# An antibody Fv against a methanogen output domain-containing protein

The target is a methanogen output domain-containing protein from Syntrophoarchaeum, and the sequence used may be just one of its domains. Its site spans a glutamate-rich helix, neighbouring loops and the C-terminal tail. All structures and binding outcomes here are predicted, and none has been measured.

Target sequence: MERSRRFAREWRSIGLAKRMKWRQEKGDGMVSLITAKIVEAFGENGLDVLSAAYEEKGEEDGSKIAESLNIERADLHSAVSVIEALCIIFGIDSNFKEEGGRMTLKLDACPFEYILTLYRESLCIYYVQGLVHAINPCVKVKIVKKICEGGDHCLFQFTLSSDENASDRV

Starting Fv: VH: QVQLQETGGGLVQPGASMKLSCKASGFLLRKYNMYWVRQRPGQGLEWVAWITKFGSVSDYNDKVKGRATITRDTSSNTAYLQMSSLTSEDTAVYYCARNDGLFLYWGQGTTVTVSS VL: DIVLTQTPLTLPVSPGQRATISCRASQSLLDSGRNFLQWYQQKPGQPPKLLVYWATNLQSGVPARFSGSGSGTDFTLTIHPVEPEDFATYFCQQSLLMRLTFGGGTKLEIK

Computed backbone of the complex, before any changes:
Amino acid sequence: MERSRRFAREWRSIGLAKRMKWRQEKGDGMVSLITAKIVEAFGENGLDVLSAAYEEKGEEDGSKIAESLNIERADLHSAVSVIEALCIIFGIDSNFKEEGGRMTLKLDACPFEYILTLYRESLCIYYVQGLVHAINPCVKVKIVKKICEGGDHCLFQFTLSSDENASDRV
Amino acid sequence: QVQLQETGGGLVQPGASMKLSCKASGFLLRKYNMYWVRQRPGQGLEWVAWITKFGSVSDYNDKVKGRATITRDTSSNTAYLQMSSLTSEDTAVYYCARNDGLFLYWGQGTTVTVSS
Amino acid sequence: DIVLTQTPLTLPVSPGQRATISCRASQSLLDSGRNFLQWYQQKPGQPPKLLVYWATNLQSGVPARFSGSGSGTDFTLTIHPVEPEDFATYFCQQSLLMRLTFGGGTKLEIK
Repeated sequence: MERSRRFAREWRSIGLAKRMKWRQEKGDGMVSLITAKIVEAFGENGLDVLSAAYEEKGEEDGSKIAESLNIERADLHSAVSVIEALCIIFGIDSNFKEEGGRMTLKLDACPFEYILTLYRESLCIYYVQGLVHAINPCVKVKIVKKICEGGDHCLFQFTLSSDENASDRV
Repeated sequence: QVQLQETGGGLVQPGASMKLSCKASGFLLRKYNMYWVRQRPGQGLEWVAWITKFGSVSDYNDKVKGRATITRDTSSNTAYLQMSSLTSEDTAVYYCARNDGLFLYWGQGTTVTVSS
Repeated sequence: DIVLTQTPLTLPVSPGQRATISCRASQSLLDSGRNFLQWYQQKPGQPPKLLVYWATNLQSGVPARFSGSGSGTDFTLTIHPVEPEDFATYFCQQSLLMRLTFGGGTKLEIK
């Protein structure tokens, strides 16, 4: 009891920066562990469930941001602006460029605390897809460069596609 | 093949409720936003409601807001539209449509007739 | 909401002739070089069928005699030459706003 009270006082006296560093280093690894165990146990079926879960969360967050910002337009810039707003809200350094019907997002640090690379998959694309598909499901999302694969930044590309040429399987 | 089939139409009394179903086959409902669109006799098309892939958000035409509920059930690959307090202005053919920005696939429609 | 006004309401034409259908939007549908307007064909007892998307792009499987043109607030669907199977009702639709709206329709009739 005495040691527990002293330890709590010492943590209260530690500045915000040191507490935030401890959270970053010892942060919630629960999501990473659960992800790894599900993929280990169920393989591709597990990855499909996780992908859907990330996309569903992205849709939820994107829809709330769109509502808060009164986004009514379904164009590419409006859809991607949901991501820009998210980056501003959470203090994520980001660079957006628009060129010839394409938008790109550059991130110099991974905001997702790195997903395990058991299958070398970046599940963040499904979260990002959910964000923009809350506005326009015709937006195609591609990651062309990844920090988690050794890059110095992540680069996402966004375009509008009119053709749903690939048919769904039953 | 890709198909949407609406059911649940018919003759109803003013003030009654209805529940329309839209069963998808040949594709997974969870991959698409879904719309209900209606066409009153001799009139144009009017969206009624839409719901996102995962059901996180839904929205309604002002004419039905407060008395309509759109839902989806991914386990049965089916979307639903419930409406209450029906009036003669709700008499229409009701279509469900898979929305990927272009309405590439429409159902065949189900007719709802509200008459006294 | 964006209001779409179609003219004419009824368009009588003979097979082999040119049909021209107009759609006017209450605000510009142009954004970053793209017009968010679609054209649909509807035959009696059938659901609508997509013909043209983003004002000028012909949907796969639609005959080349259909074409879309226009930009901003004024759009045109042209059918040339009109074939017997083209007698139907045609609707424009905007997708610039998530709350989608449709034009009132133009009935193409045999003259």

Binder residues are marked HC (heavy chain) or LC (light chain) and numbered sequentially along each chain; unmarked residues are the target's. Each round applies substitutions to the parent sequence, the best design so far, and is ranked against it.

## The Glu72–Ala74 loop and its surroundings

Round 1 changes LC leucine 97 to glutamine, and the variant ranks far worse. The leucine packs against Glu72 and Arg73, whereas glutamine yields no reliable model of the complex. Even charged residues have hydrocarbon stems, and covering them plausibly calls for a nonpolar partner.

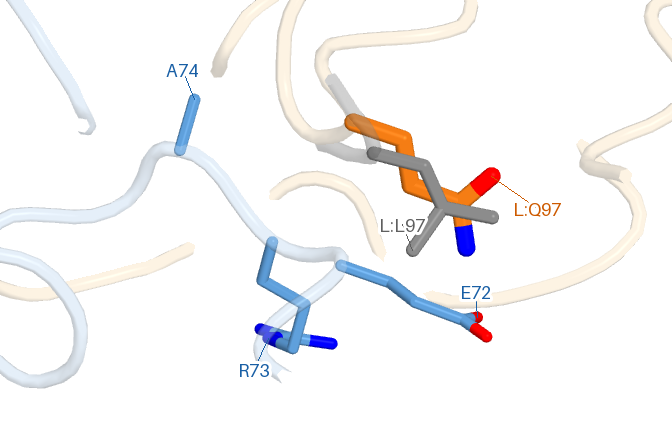
LC leucine 97 to glutamine beside Glu72, Arg73 and Ala74, with the old side chain gray, the new one orange and target residues blue. Throughout, dashed lines are the polar contacts of just the one model drawn; some don't hold up in repeat predictions, and the text doesn't count them.

Round 2 combines HC valine 57 to asparagine, HC leucine 102 to glutamine and LC methionine 98 to alanine, and also ranks far worse. The original side chains rest on Ser63, on Ser162, and on Glu72 and Ile135, respectively. The variant cannot be placed with confidence, perhaps because each replacement offers less nonpolar surface.

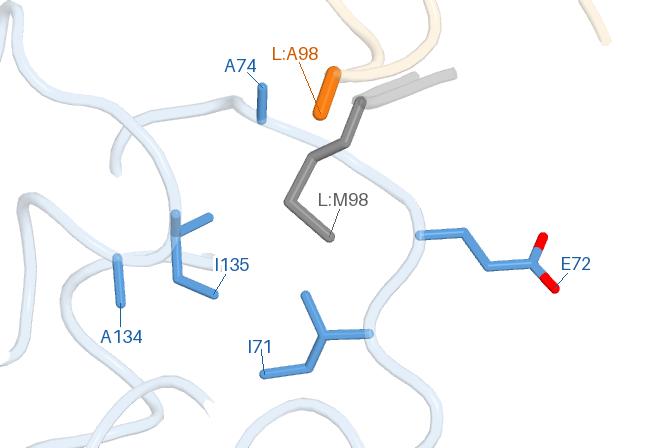
LC methionine 98 to alanine near Ile71, Glu72 and Ile135.

In round 3, HC leucine 28 to asparagine, HC tyrosine 32 to serine and HC phenylalanine 54 to aspartate together rank far worse. HC Leu28 only grazes Asp168, but HC Tyr32 hydrogen-bonds to it, and HC Phe54 lies across Ala52, Glu55, Glu56 and Glu59. No dependable pose emerges. An aspartate among these glutamates should be repelled, although its effect is not isolated.

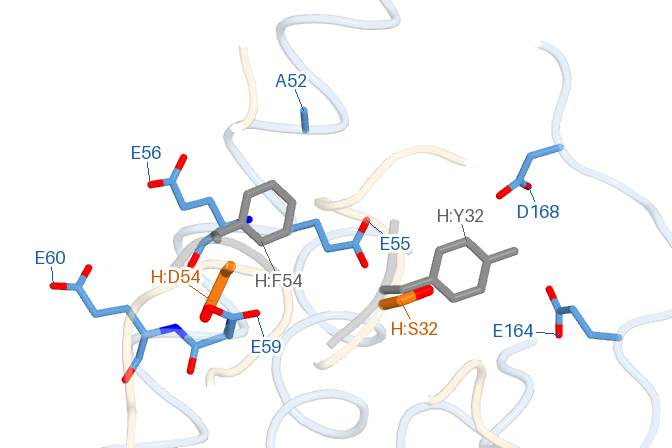
HC phenylalanine 54 to aspartate and HC tyrosine 32 to serine, laid onto the parent's pose, with Glu55, Glu56, Glu59 and Asp168.

Round 4 introduces HC leucine 28 to phenylalanine, LC phenylalanine 36 to histidine and LC leucine 96 to phenylalanine, and the result ranks worse. In the parent, LC Phe36 covers Asp75 and Leu160, while LC Leu96 lies against Arg73 and makes a backbone hydrogen bond with Ala74. The variant's placement is uncertain; added polarity or bulk may disturb this fit.

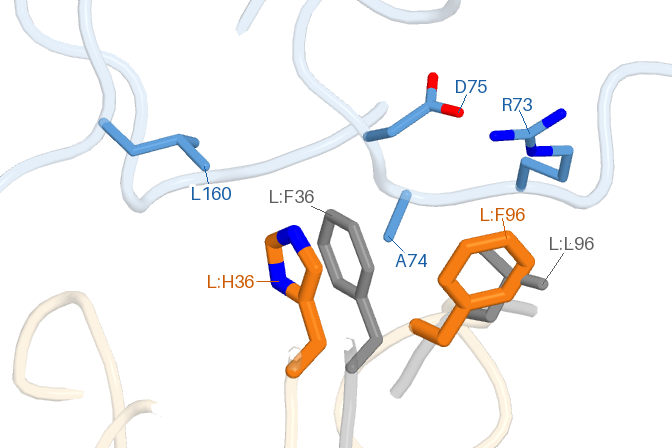
LC leucine 96 to phenylalanine and LC phenylalanine 36 to histidine near Arg73, Ala74, Asp75 and Leu160.

With HC arginine 30 to aspartate, LC leucine 30 to threonine and LC leucine 97 to serine, round 5 ranks far worse. The first two positions make little or no target contact. No firm pose is found, and losing the leucine over Glu72 and Arg73 is a likely contributor, given round 1. The starting design remains the parent sequence.

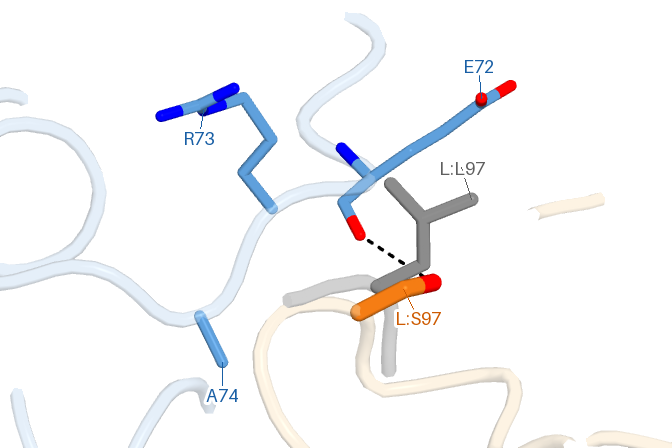
LC leucine 97 to serine beside Glu72, Arg73 and Ala74.

## The segment from His133 to Cys138

Round 6 brings HC asparagine 33 to histidine, HC threonine 52 to serine and HC valine 57 to isoleucine, and ranks far better. Where the asparagine only brushes His133 and Pro137, the histidine hydrogen-bonds to the His133 backbone and packs on Pro137. HC Ser52 keeps the hydrogen bond to Glu59, and HC Ile57 stays on Ser63. Backbone hydrogen bonds appear from HC Gly55 to Glu59 and from HC Asp100 to Cys138, while LC Tyr53 loses its bond to Ser162. The histidine is an appealing explanation, but credit cannot be divided. All three substitutions carry forward.

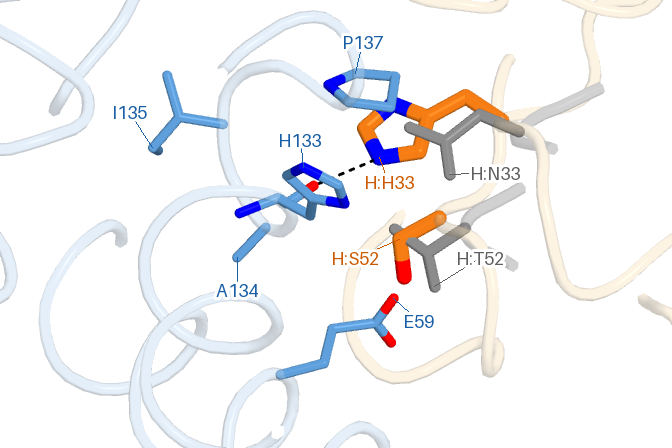
HC asparagine 33 to histidine and HC threonine 52 to serine with Glu59, His133 and Pro137.

In round 7, the combination of HC leucine 102 to proline, LC arginine 34 to histidine and LC leucine 97 to arginine ranks far worse. The parent's residues contact Cys138, Leu160 and Arg73, respectively, and the variant has no convincing pose. Proline could distort HC CDR3, and LC position 97 again turns polar, now bringing a positive charge beside Arg73.

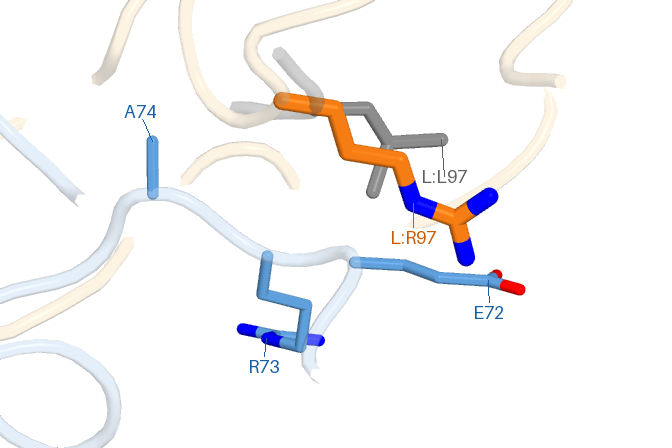
LC leucine 97 to arginine beside Glu72, Arg73 and Ala74.

Round 8, with HC leucine 102 to methionine, LC phenylalanine 36 to tyrosine and LC serine 95 to glycine, likewise ranks far worse. These fairly modest changes affect packing on Cys138, packing on Asp75 and Leu160, and a glancing contact with Ala74. The contacts do not explain why a confident pose is lost.

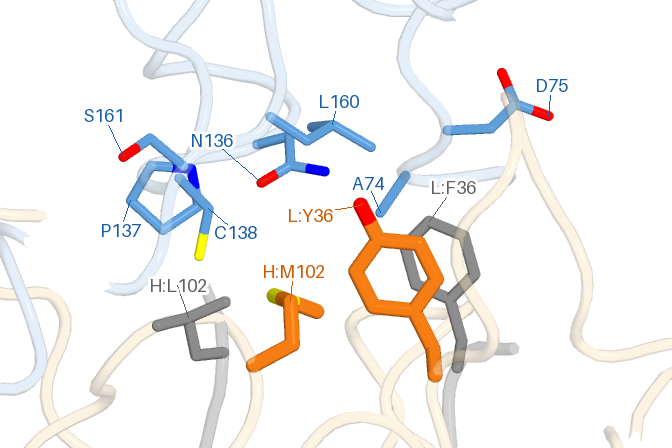
HC leucine 102 to methionine and LC phenylalanine 36 to tyrosine near Asp75, Cys138 and Leu160.

## The acidic helix

Round 9 joins HC phenylalanine 54 to tyrosine, HC serine 56 to phenylalanine and HC aspartate 100 to glutamate, and ranks far worse. In the parent, HC Phe54 and HC Ser56 both engage Glu59, and HC Asp100 pairs with the Cys138 backbone. The variant is not reliably docked. Phenylalanine cannot supply the serine's side-chain hydrogen bond and offers no compensating charge, which may contribute.

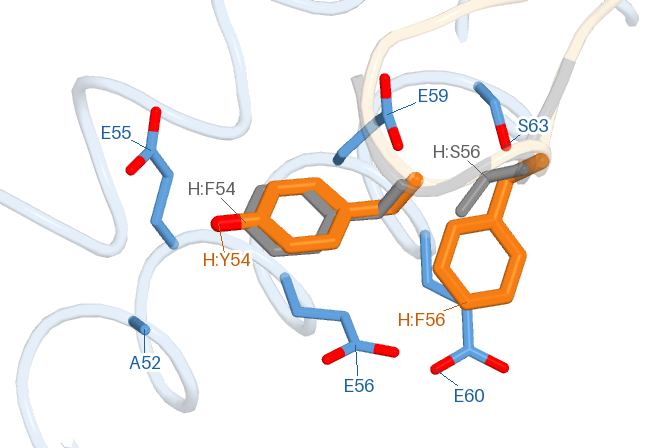
HC phenylalanine 54 to tyrosine and HC serine 56 to phenylalanine against Glu55, Glu56, Glu59 and Glu60.

Round 10 makes HC serine 56 to lysine, HC leucine 102 to arginine and LC arginine 34 to glutamate, and ranks better. The lysine gives up the serine's side-chain bond to Glu59 but forms a salt bridge with Glu56, lies along Glu56, Glu59 and Glu60, and hydrogen-bonds through its backbone to Glu59 and Ser63. The arginine retains the leucine's contact with Cys138, reaches Glu164 and bonds to the Ser162 backbone. These gains appear to outweigh the losses: LC Glu34 largely releases Leu160, and LC Tyr53 leaves Ser162. Long, positive side chains suit an acidic surface, though neither is tested alone. This variant becomes the parent sequence.

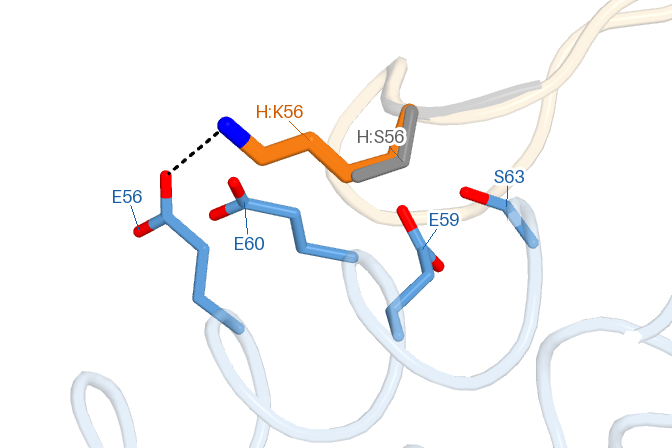
HC serine 56 to lysine with Glu56, Glu59, Glu60 and Ser63.

HC serine 58 to alanine, in round 11, ranks about the same. Neither residue makes a lasting contact with the target, and the parent keeps its serine.

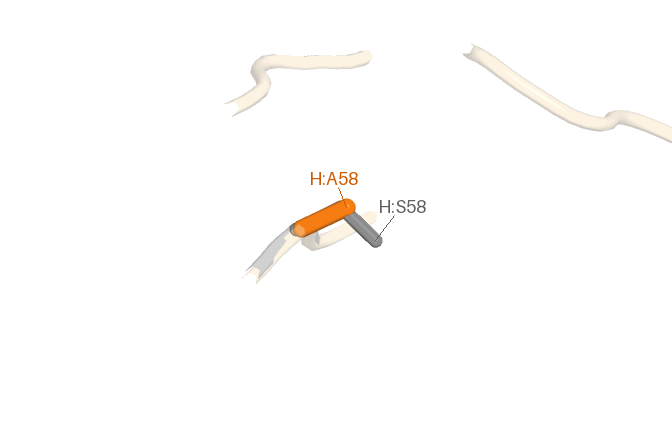
HC serine 58 to alanine, with no target residue close enough to be drawn.

Round 12 changes only HC isoleucine 57 to leucine, which ranks better. Leucine preserves the packing on Ser63 and extends it to Glu67, one helical turn along. Since the two residues are isomers, the gain probably comes from shape, with leucine branching farther from the backbone. The substitution is retained.

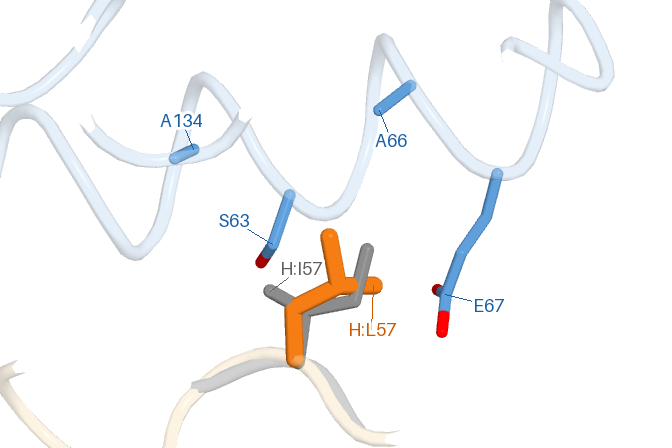
HC isoleucine 57 to leucine near Ser63, Ala66 and Glu67.

## The rim of the site

Round 13 combines HC glycine 101 to glutamine, LC serine 32 to tyrosine and LC leucine 96 to asparagine, and ranks far worse. The glycine sits just off Asn136, Pro137 and Cys138, the serine hydrogen-bonds to Glu98, and the leucine packs on Arg73. No trustworthy pose results; crowding at the first two positions or poorer packing at the third could be responsible.

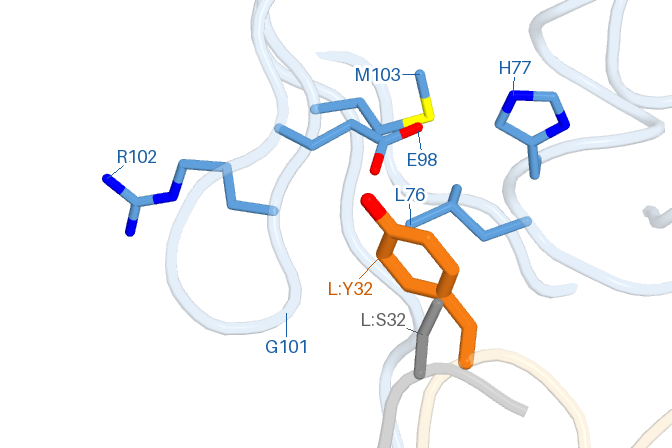
LC serine 32 to tyrosine near His77, Glu98 and Gly101.

On its own in round 14, HC tyrosine 32 to glutamate ranks worse. The tyrosine, which by now hydrogen-bonds to Glu164, gives way to a residue with no stable target contact. The likely cause is the loss of a long-reaching hydrogen-bond donor, compounded by negative charge near the acidic tail.

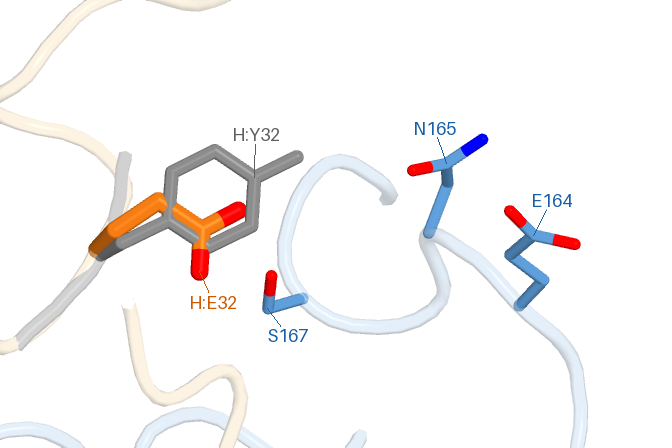
HC tyrosine 32 to glutamate near Glu164, Asn165 and Ser167.

The round 15 variant, carrying HC arginine 30 to glutamine, HC leucine 57 to proline and HC aspartate 100 to glutamate, ranks far worse. HC Arg30 only skims Ala52 and Val170, whereas HC Leu57 covers Ser63 and Glu67 and HC Asp100 bonds to the Cys138 backbone. The pose is unresolved. Proline may both shorten the reach and strain HC CDR2, but the glutamate, shared with round 9, is also suspect.

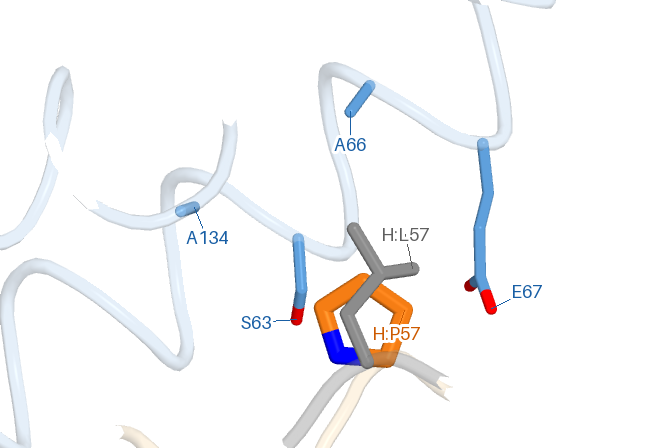
HC leucine 57 to proline, laid onto the parent's pose, near Ser63, Ala66 and Glu67.

In round 16, HC histidine 33 to tyrosine, HC lysine 56 to serine and LC serine 32 to aspartate together rank far worse. They replace the partners of the His133 backbone, Glu56 and Glu98, and no confident complex is obtained. Earlier parents accommodate serine at HC position 56, so a bulkier ring near Pro137 or an acid facing Glu98 may matter more.

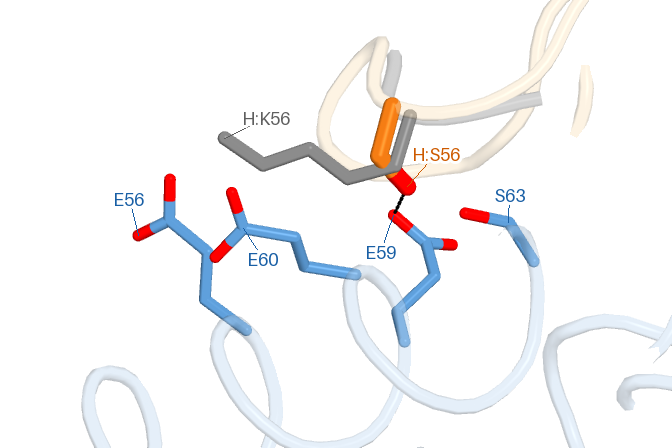
HC lysine 56 to serine with Glu56, Glu59, Glu60 and Ser63.

## What the target wants from a binder

The best design is that of round 12. It carries HC His33, Ser52, Lys56, Leu57 and Arg102 with LC Glu34, ranks far better than the start, and has a confidently predicted interface.

Final Fv: VH: QVQLQETGGGLVQPGASMKLSCKASGFLLRKYHMYWVRQRPGQGLEWVAWISKFGKLSDYNDKVKGRATITRDTSSNTAYLQMSSLTSEDTAVYYCARNDGRFLYWGQGTTVTVSS VL: DIVLTQTPLTLPVSPGQRATISCRASQSLLDSGENFLQWYQQKPGQPPKLLVYWATNLQSGVPARFSGSGSGTDFTLTIHPVEPEDFATYFCQQSLLMRLTFGGGTKLEIK

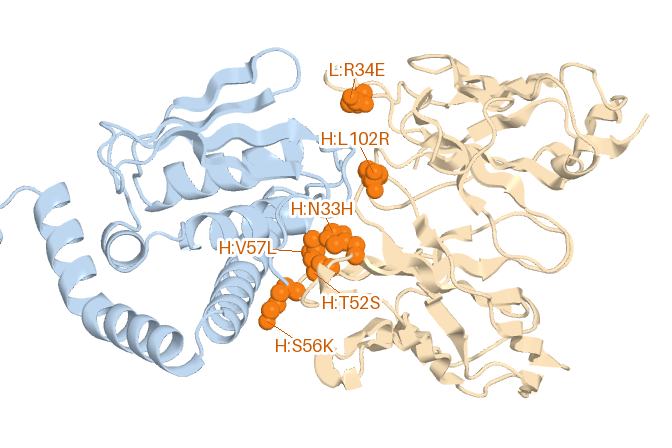
The final complex, with the target pale blue, the binder pale orange and side chains that differ from the start as orange spheres.

On the acidic helix, the predictions favor an HC CDR2 that surrounds Glu59 with hydrogen bonds from HC Ser52 and the loop backbone. Lysines at HC positions 53 and 56 pair with Glu55 and Glu56, while HC Phe54 and Leu57 supply nonpolar cover. Nearer the centre, they favor HC His33 against His133 and Pro137, HC Asp100 and Arg102 at Cys138, and HC Tyr32 donating to Glu164. On the other side, they favor nonpolar LC Leu96, Leu97 and Met98 along the Glu72–Ala74 loop, aromatic LC Phe36 and Trp54 over Leu160, and LC Ser32 beside Glu98.

Single substitutions support only the preferences for HC Tyr32, HC Leu57 and LC Leu97, along with tolerance of alanine at HC position 58; the rest is inferred from contacts and combined changes. The predictions argue against polar residues at LC position 97 and, more tentatively, against new acids facing the target's carboxylates or prolines in the contacting HC loops.